The target, a bacterial cyclophilin TM1367-like domain-containing protein: MGAPISVELGIIALSGKLNDTLAAKQLELQLPLDITMTRWGDEYYGTLLPPLGEISGEEREVLEVGEIAYWSPGDALCIFFGPTPASQGDEPRAASPVIPLGKVAGDWDALRSFGAKIGAHFSLRKGPVDLEA

The starting design, a 92-residue helical minibinder: SEEERERELRGLREMLDELFKLRMKLAEVEEDVEASRVVREEMKVLIEELREELEEFLKEYPDSEKAKQILKIVETLREEVEEADAAEAAAQ

This is the structural model for those sequences.
């Protein structure tokens, strides 16, 4: 199934899994990575270098809190955690269709208090043995 | 026609994508004062062009929720750029 990951945004730790898409597997090959992300509502996004390239896949505009996605026109890695200026209500919504890559969870209220830019570290998380310790 | 409407809407979407690419570039060059000014000016030009296209589109298709959503996003970005200009001017 999809690879377990950790995402550290500033001092906020999130954990979850990538999905099984080709795009998510290509992101997995680049981990660990550090990326500077810019705020847009309850979304952080940043340029992924190298980009995932031209990846076809299912795209969505509406996401769930904690979803990680890829915006291919701008080669951006995105994480959604609440409404954006594109939202029509409380739903996370991208300005343009994105390819979902996975989902993470953590202290969303703490993350929402952070500002215009944040440093992010994406990494593979060790297997279930660590979860039992 | 519906085909013409969808083609025009796709063009508006593509202009919005270009605007977000400029916003990403602005974040990359934010510490370079001259580069930031150039990018903000490019954003202002594209914002005005997109607003004009959206206004024309909405005259023909006044019930287009997608175009209204794009216009809302564009106005948010216009305000952001104007605030950044004002903040830089006050710091100078």
């Amino acid at each position: 199934m999809g690879a377990p990951i950790s995402v550290e945004l500033g001092i906020i730790a999130l954990s979850g899994k990538l999905n099984d898409t080709l795009a998510a597997k290509q992101l997995e090959l680049q981990l660990p990575l550090d990326i500077t992300m810019t705020r847009w509502g309850d979304e952080y996004y940043g340029t992924l270098l190298p980009p995932l390239g031209e990846i076809s896949g299912e795209e969505r505009e509406v996401l769930e809190v904690g979803e990680i996605a890829y915006w291919s026109p701008g080669d951006a890695l995105c994480i959604f955690f609440g409404p954006t200026p594109a939202s029509q209500g409380d739903e996370p919504r991208a300005a343009s269709p994105v390819i979902p890559l996975g989902k993470v969870a953590g202290d969303w209220d703490a993350l929402r208090s952070f500002g215009a830019k944040i440093g992010a570290h994406f990494s593979l998380r060790k297997g279930p043995v660590d979860l039992e310790a | 026609s519906e085909e013409e409407r969808e083609r025009e809407l796709r063009g508006l979407r593509e202009m919005l994508d270009e605007l977000f690419k400029l916003r990403m570039k602005l974040a990359e060059v934010e510490e370079d004062v001259e580069a930031s000014r150039v990018v903000r000016e490019e954003m202002k030009v594209l914002i005005e062009e997109l607003r004009e296209e959206l206004e024309e589109f909405l005259k023909e298709y006044p019930d287009s929720e997608k175009a209204k959503q794009i216009l809302k996003i564009v106005e948010t970005l216009r305000e952001e750029v104007e605030e950044a200009d004002a903040a830089e001017a006050a710091a100078q």

The site on the target combined strand residues (T38, W40, Y45, T47, W71, A76 and K117) with loop residues (E61, P73, G74, P85 to Q88, R93 and A95 to P97). Every structure and outcome here was computed, and none was confirmed by experiment.

Round 1 gave the binder Q69E, and the predicted complex was far less stable. Q69, in helix 3, had no lasting contact with the target, and neither did the rest of the starting design. With a negative charge there, the binder could not be placed reliably, leaving no contacts to explain the drop.

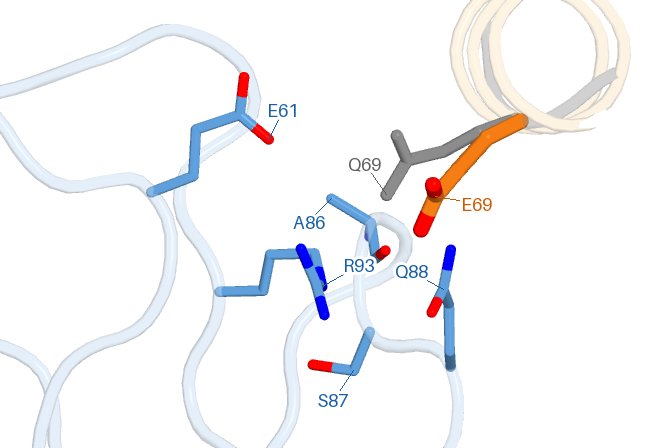
Q69E on the earlier pose near target E61, Q88 and R93, with the old side chain gray, the new one orange and target residues blue. Throughout, dashed lines are the polar contacts of just the one model drawn; a bond that most other predictions lack is treated as absent in the text.

When the binder underwent D17Y/L77W in round 2, the complex was expected to form far less readily. Neither D17 in helix 1 nor L77 in helix 3 had held the target, and the aromatic pair yielded no trustworthy pose. The blame could not be divided between them.

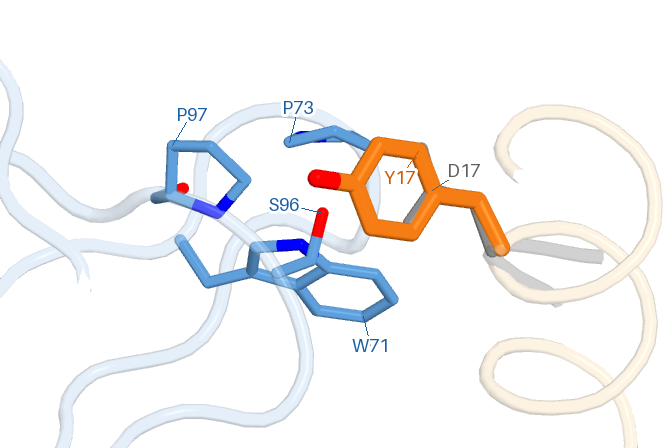
D17Y on the earlier pose, beside target W71, P73, S96 and P97.

Round 3 brought Q69M, which badly hurt predicted binding. The binder's placement was again uncertain. Both an acid and a hydrophobic side chain had now failed here, hinting that glutamine's neutral amide mattered.

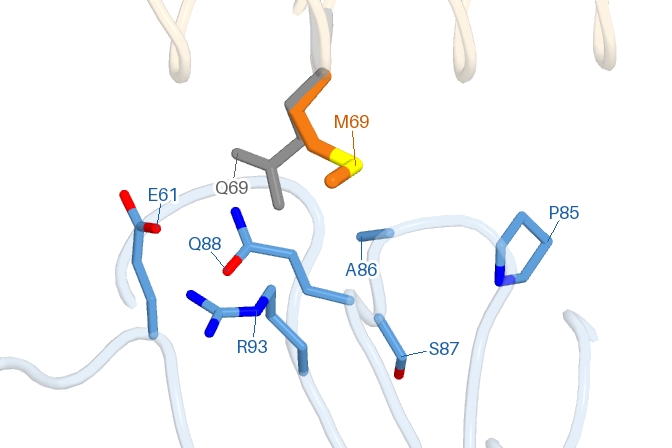
Q69M on the earlier pose, near target E61, P85 to Q88 and R93.

With M24Q in round 4, the modelled complex was much less stable. M24, in helix 1, had no settled partner, and the variant had no credible pose. Glutamine is about as long as methionine but polar, so lost hydrophobic character was a possible cause.

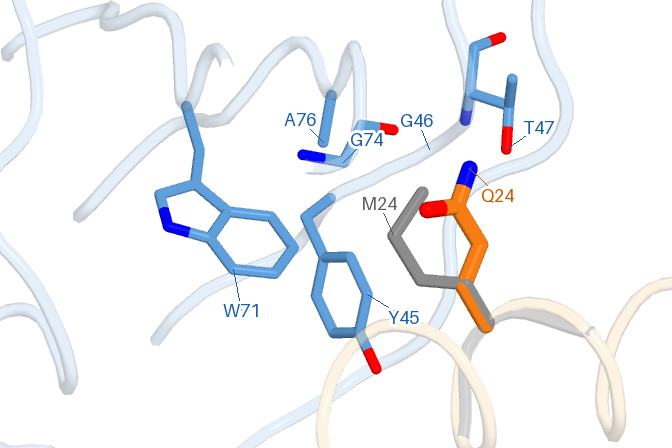
M24Q on the earlier pose, facing target Y45, T47, W71, G74 and A76.

After F20Y in round 5, the complex was predicted to form much less readily. The swap added only a hydroxyl to a helix 1 ring that had no firm contact. No dependable pose emerged to show whether size or polarity was responsible.

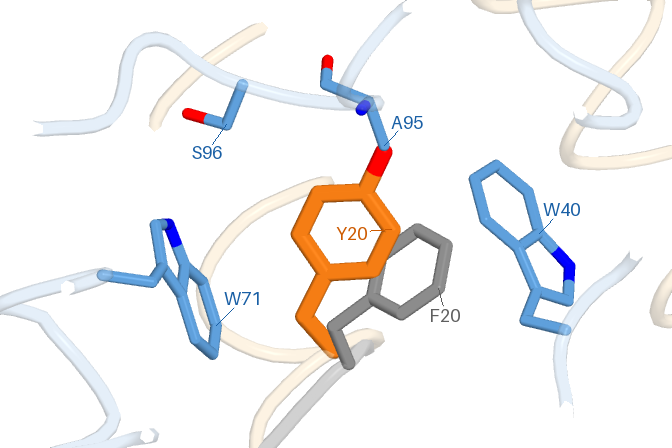
F20Y on the earlier pose, beside target W40, W71, A95 and S96.

Round 6 tried I73H, at a heavy cost to predicted binding. A branched hydrocarbon in helix 3, not yet steadily engaged, became a polar ring, and the binder's position on the target was unresolved.

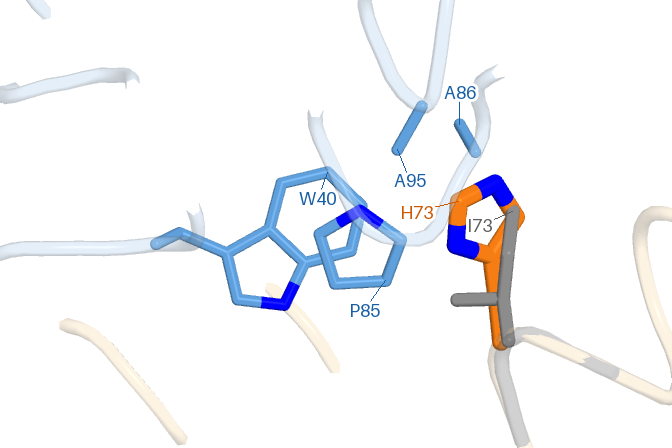
I73H on the earlier pose, near target W40, P85, A86 and A95.

Once the binder acquired E30W in round 7, the computed complex was far less stable. E30 lay in the loop after helix 1 without a consistent partner. A bulky indole may have suited that loop poorly, though there was no reliable pose to check.

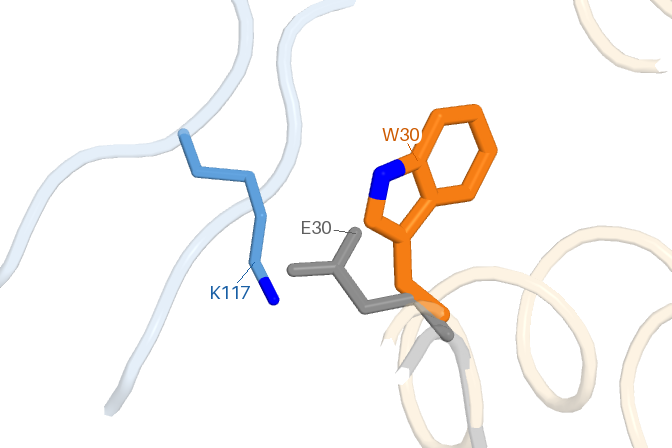
E30W on the earlier pose, near target K117.

With E30Q in round 8, the complex was expected to form about as readily as before. The binder shifted, Q30 grazed target K126, and binder R13 came near target K25, a potentially repulsive pairing of positive charges. The starting design remained the running best.

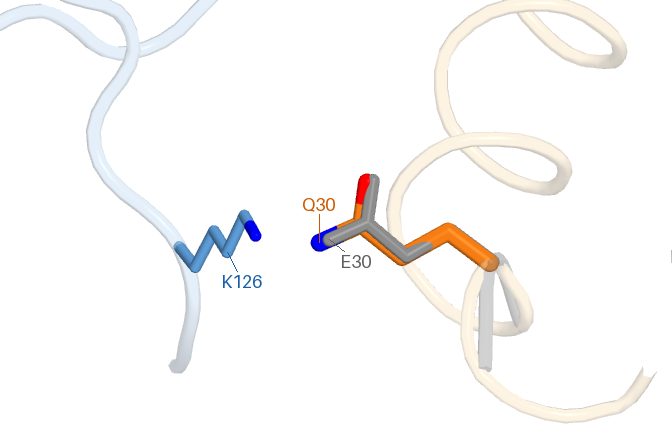
E30Q near target K126, with the old binder laid onto the new pose.

Round 9 turned to M24N, which sharply weakened predicted binding. As with glutamine, the binder found no convincing placement. Two amides of different lengths had fared alike, pointing to polarity more than reach.

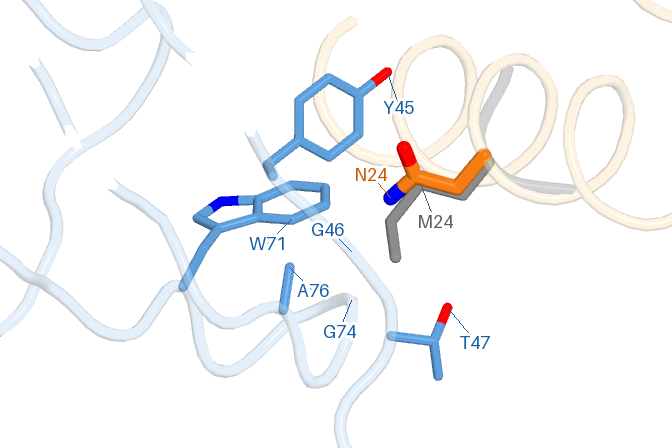
M24N on the earlier pose, facing target Y45, T47, W71, G74 and A76.

Given R23H/E52R in round 10, the binder formed a more stable predicted complex and became the running best. The pose moved. Where R23 in helix 1 had lacked a partner, H23 rested against target W40 and hydrogen-bonded to Y45, while binder E80 gained a hydrogen bond to W40. Position 52, in helix 2, stayed out of steady contact. A compact ring plausibly suited this aromatic patch better than a long, charged arginine, but neither swap was tested alone. Both were carried forward.

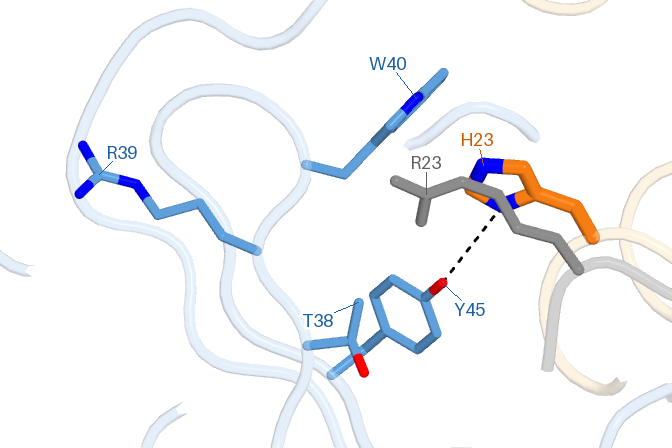
R23H among target T38, R39, W40 and Y45.

When round 11 added F20M, the complex was predicted to form more readily, and the swap was kept. In the new pose F20 had lain against target W40, W71 and A95, and M20 did the same. Binder K21 gained packing on target G74, while H23 lost its bond to Y45. A flexible, nonpolar chain probably fitted between the tryptophans better than a rigid ring, which would also agree with the result for tyrosine.

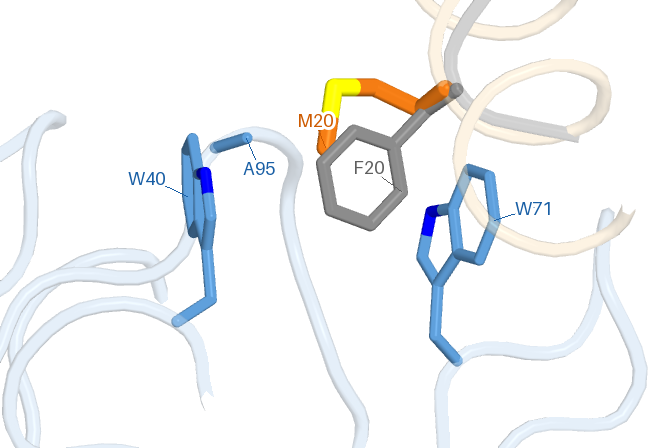
F20M among target W40, W71 and A95.

Round 12 paired L16S/A27S in helix 1, and predicted binding suffered. L16 had brushed target A95, a contact that S16 lost. S27 kept alanine's packing on target T38 and its backbone hydrogen bond to K117, and added a hydrogen bond to T38. That bond did not make the pair worthwhile. Serine favors helices less than leucine or alanine does, so either swap could have contributed.

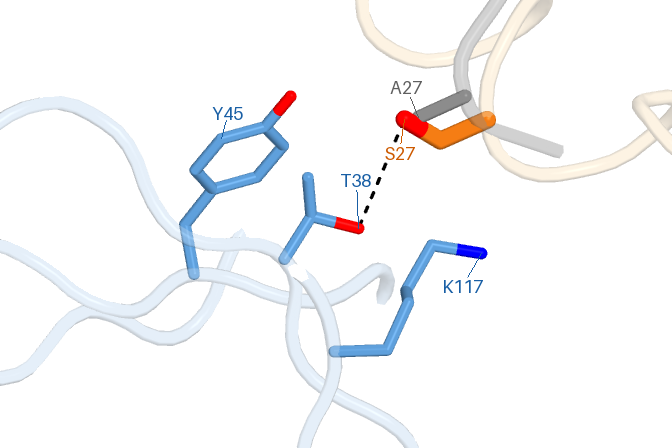
A27S beside target T38, Y45 and K117.

With I73A in round 13, the modelled complex was far less stable. I73 had been nestled against target W40, A86 and A95, and alanine held none of them. New contacts from binder D17 to target P73, H23 to Y45 and Q69 to Q88 did not compensate. Taken with I73H, this suggested a need for both bulk and hydrophobicity.

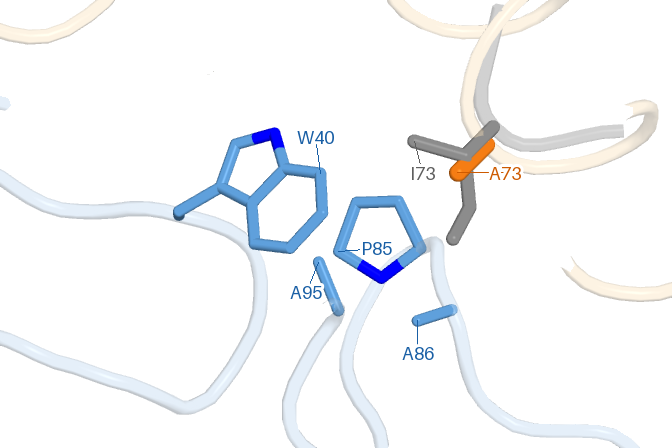
I73A near target W40, P85, A86 and A95.

After D17F in round 14, the complex was expected to form far less readily. D17 had leaned on target W71 and hydrogen-bonded to S96. Phenylalanine touched W71, P73 and S96 but could not make that bond. Binder M20 and H23 gained contacts around target Y45 and T38, yet K21 came off W71, and M24 off both T47 and W71. The ring seemingly displaced useful packing nearby, and the earlier variant containing D17Y had also fared badly.

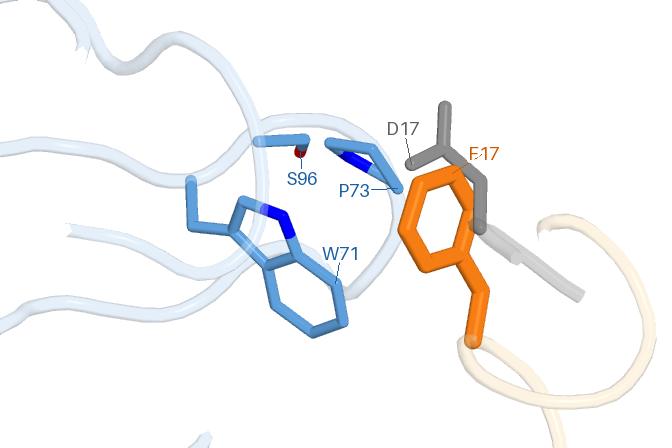
D17F against target W71, P73 and S96.

Round 15 tested E30S, which left predicted binding about the same. E30 had formed a salt bridge with target K117, whereas serine only skimmed it, and binder Q69 gained a hydrogen bond to target Q88. The salt bridge appeared dispensable, as solvent-exposed ion pairs often are. The running best kept E30.

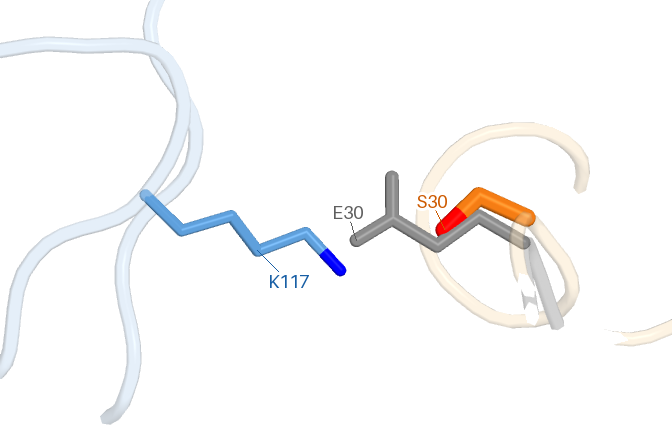
E30S beside target K117.

Carrying A27G/E30S in round 16, the binder made a computed complex about as stable as the running best. G27 gave up alanine's packing on target T38 and backbone bond to K117, retaining only a light touch on each, while S30 replaced the salt bridge with a hydrogen bond to K117. Elsewhere, binder D17 reached target P73, and H23 and the M20 backbone bonded to Y45, but M24 lost W71 and E80 lost W40. Gains and losses apparently balanced, and neither swap was retained.

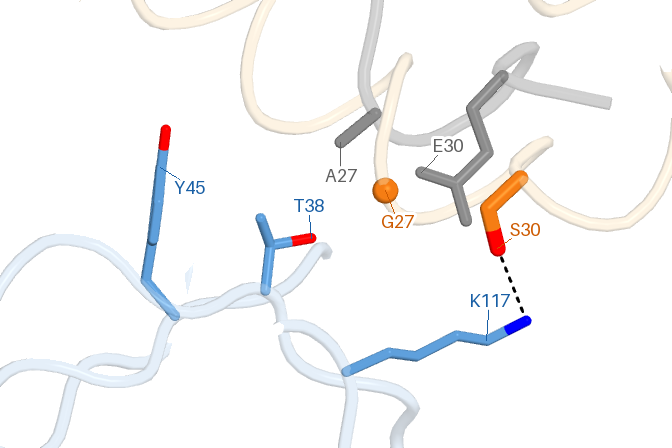
A27G/E30S near target T38, Y45 and K117.

With T76V in round 17, the complex was predicted to form more readily, giving a new running best. Both side chains at this helix 3 position sat against target P85. Valine has threonine's shape with a methyl in place of the hydroxyl, which likely suited proline's nonpolar ring better. Binder Q69 also gained a hydrogen bond to target Q88, while binder K66 lost a salt bridge to target E61 and I73 lost contact with W40.

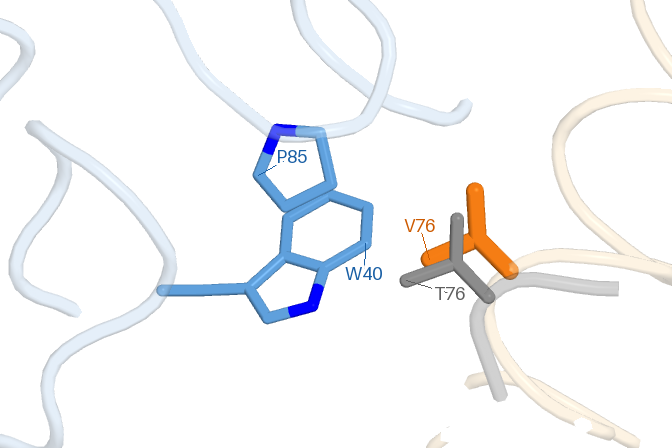
T76V beside target W40 and P85.

The best design overall carried F20M/R23H/E52R/T76V. It had a confidently modelled interface and was predicted to bind far better than the start.

Its sequence: SEEERERELRGLREMLDELMKLHMKLAEVEEDVEASRVVREEMKVLIEELRRELEEFLKEYPDSEKAKQILKIVEVLREEVEEADAAEAAAQ

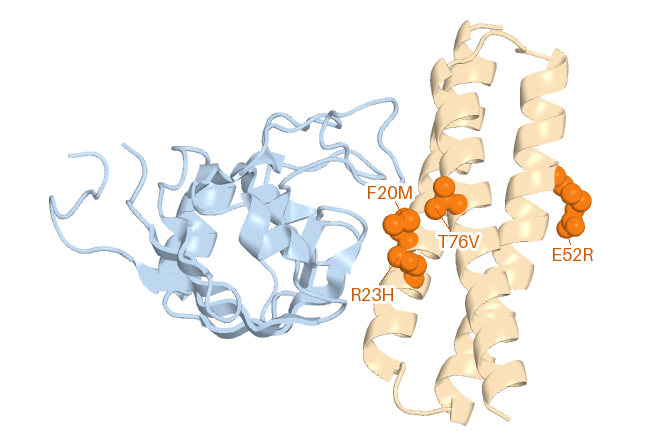
The final complex, with the target pale blue, the binder pale orange and side chains changed from the start as orange spheres.

For this target, the predictions favored a hydrophobic center supplied by helices 1 and 3. It comprised flexible M20 against target W40, W71 and A95; M24 across Y45, T47, W71, G74 and A76; bulky I73 on A86 and A95; and V76 on P85. A compact H23 on W40 belonged to the favored design too, though its gain was never separated from E52R.

Around that center, the predictions favored small, polar D17 bonding to target S96 and the Q69 amide bonding to Q88 and the A86 backbone. Binder R13 lay on target P97, K21 on W71, P73 and G74, and A27 on T38. Binder E28, K72 and E80 hydrogen-bonded to target T47, the S87 backbone and W40, respectively, though these bonds were never probed by a swap. Position 30 tolerated glutamine or serine.

The swaps to avoid, by these predictions, were aromatics at 17, tyrosine at 20, amides at 24, glutamate or methionine at 69, alanine or histidine at 73, tryptophan at 30, and serines at 16 and 27 together. Several were tried only on the loosely placed starting design, so their causes remained less certain. Overall, matching shape and polarity to the target's nonpolar patches appeared to matter more than adding hydrogen bonds at the rim.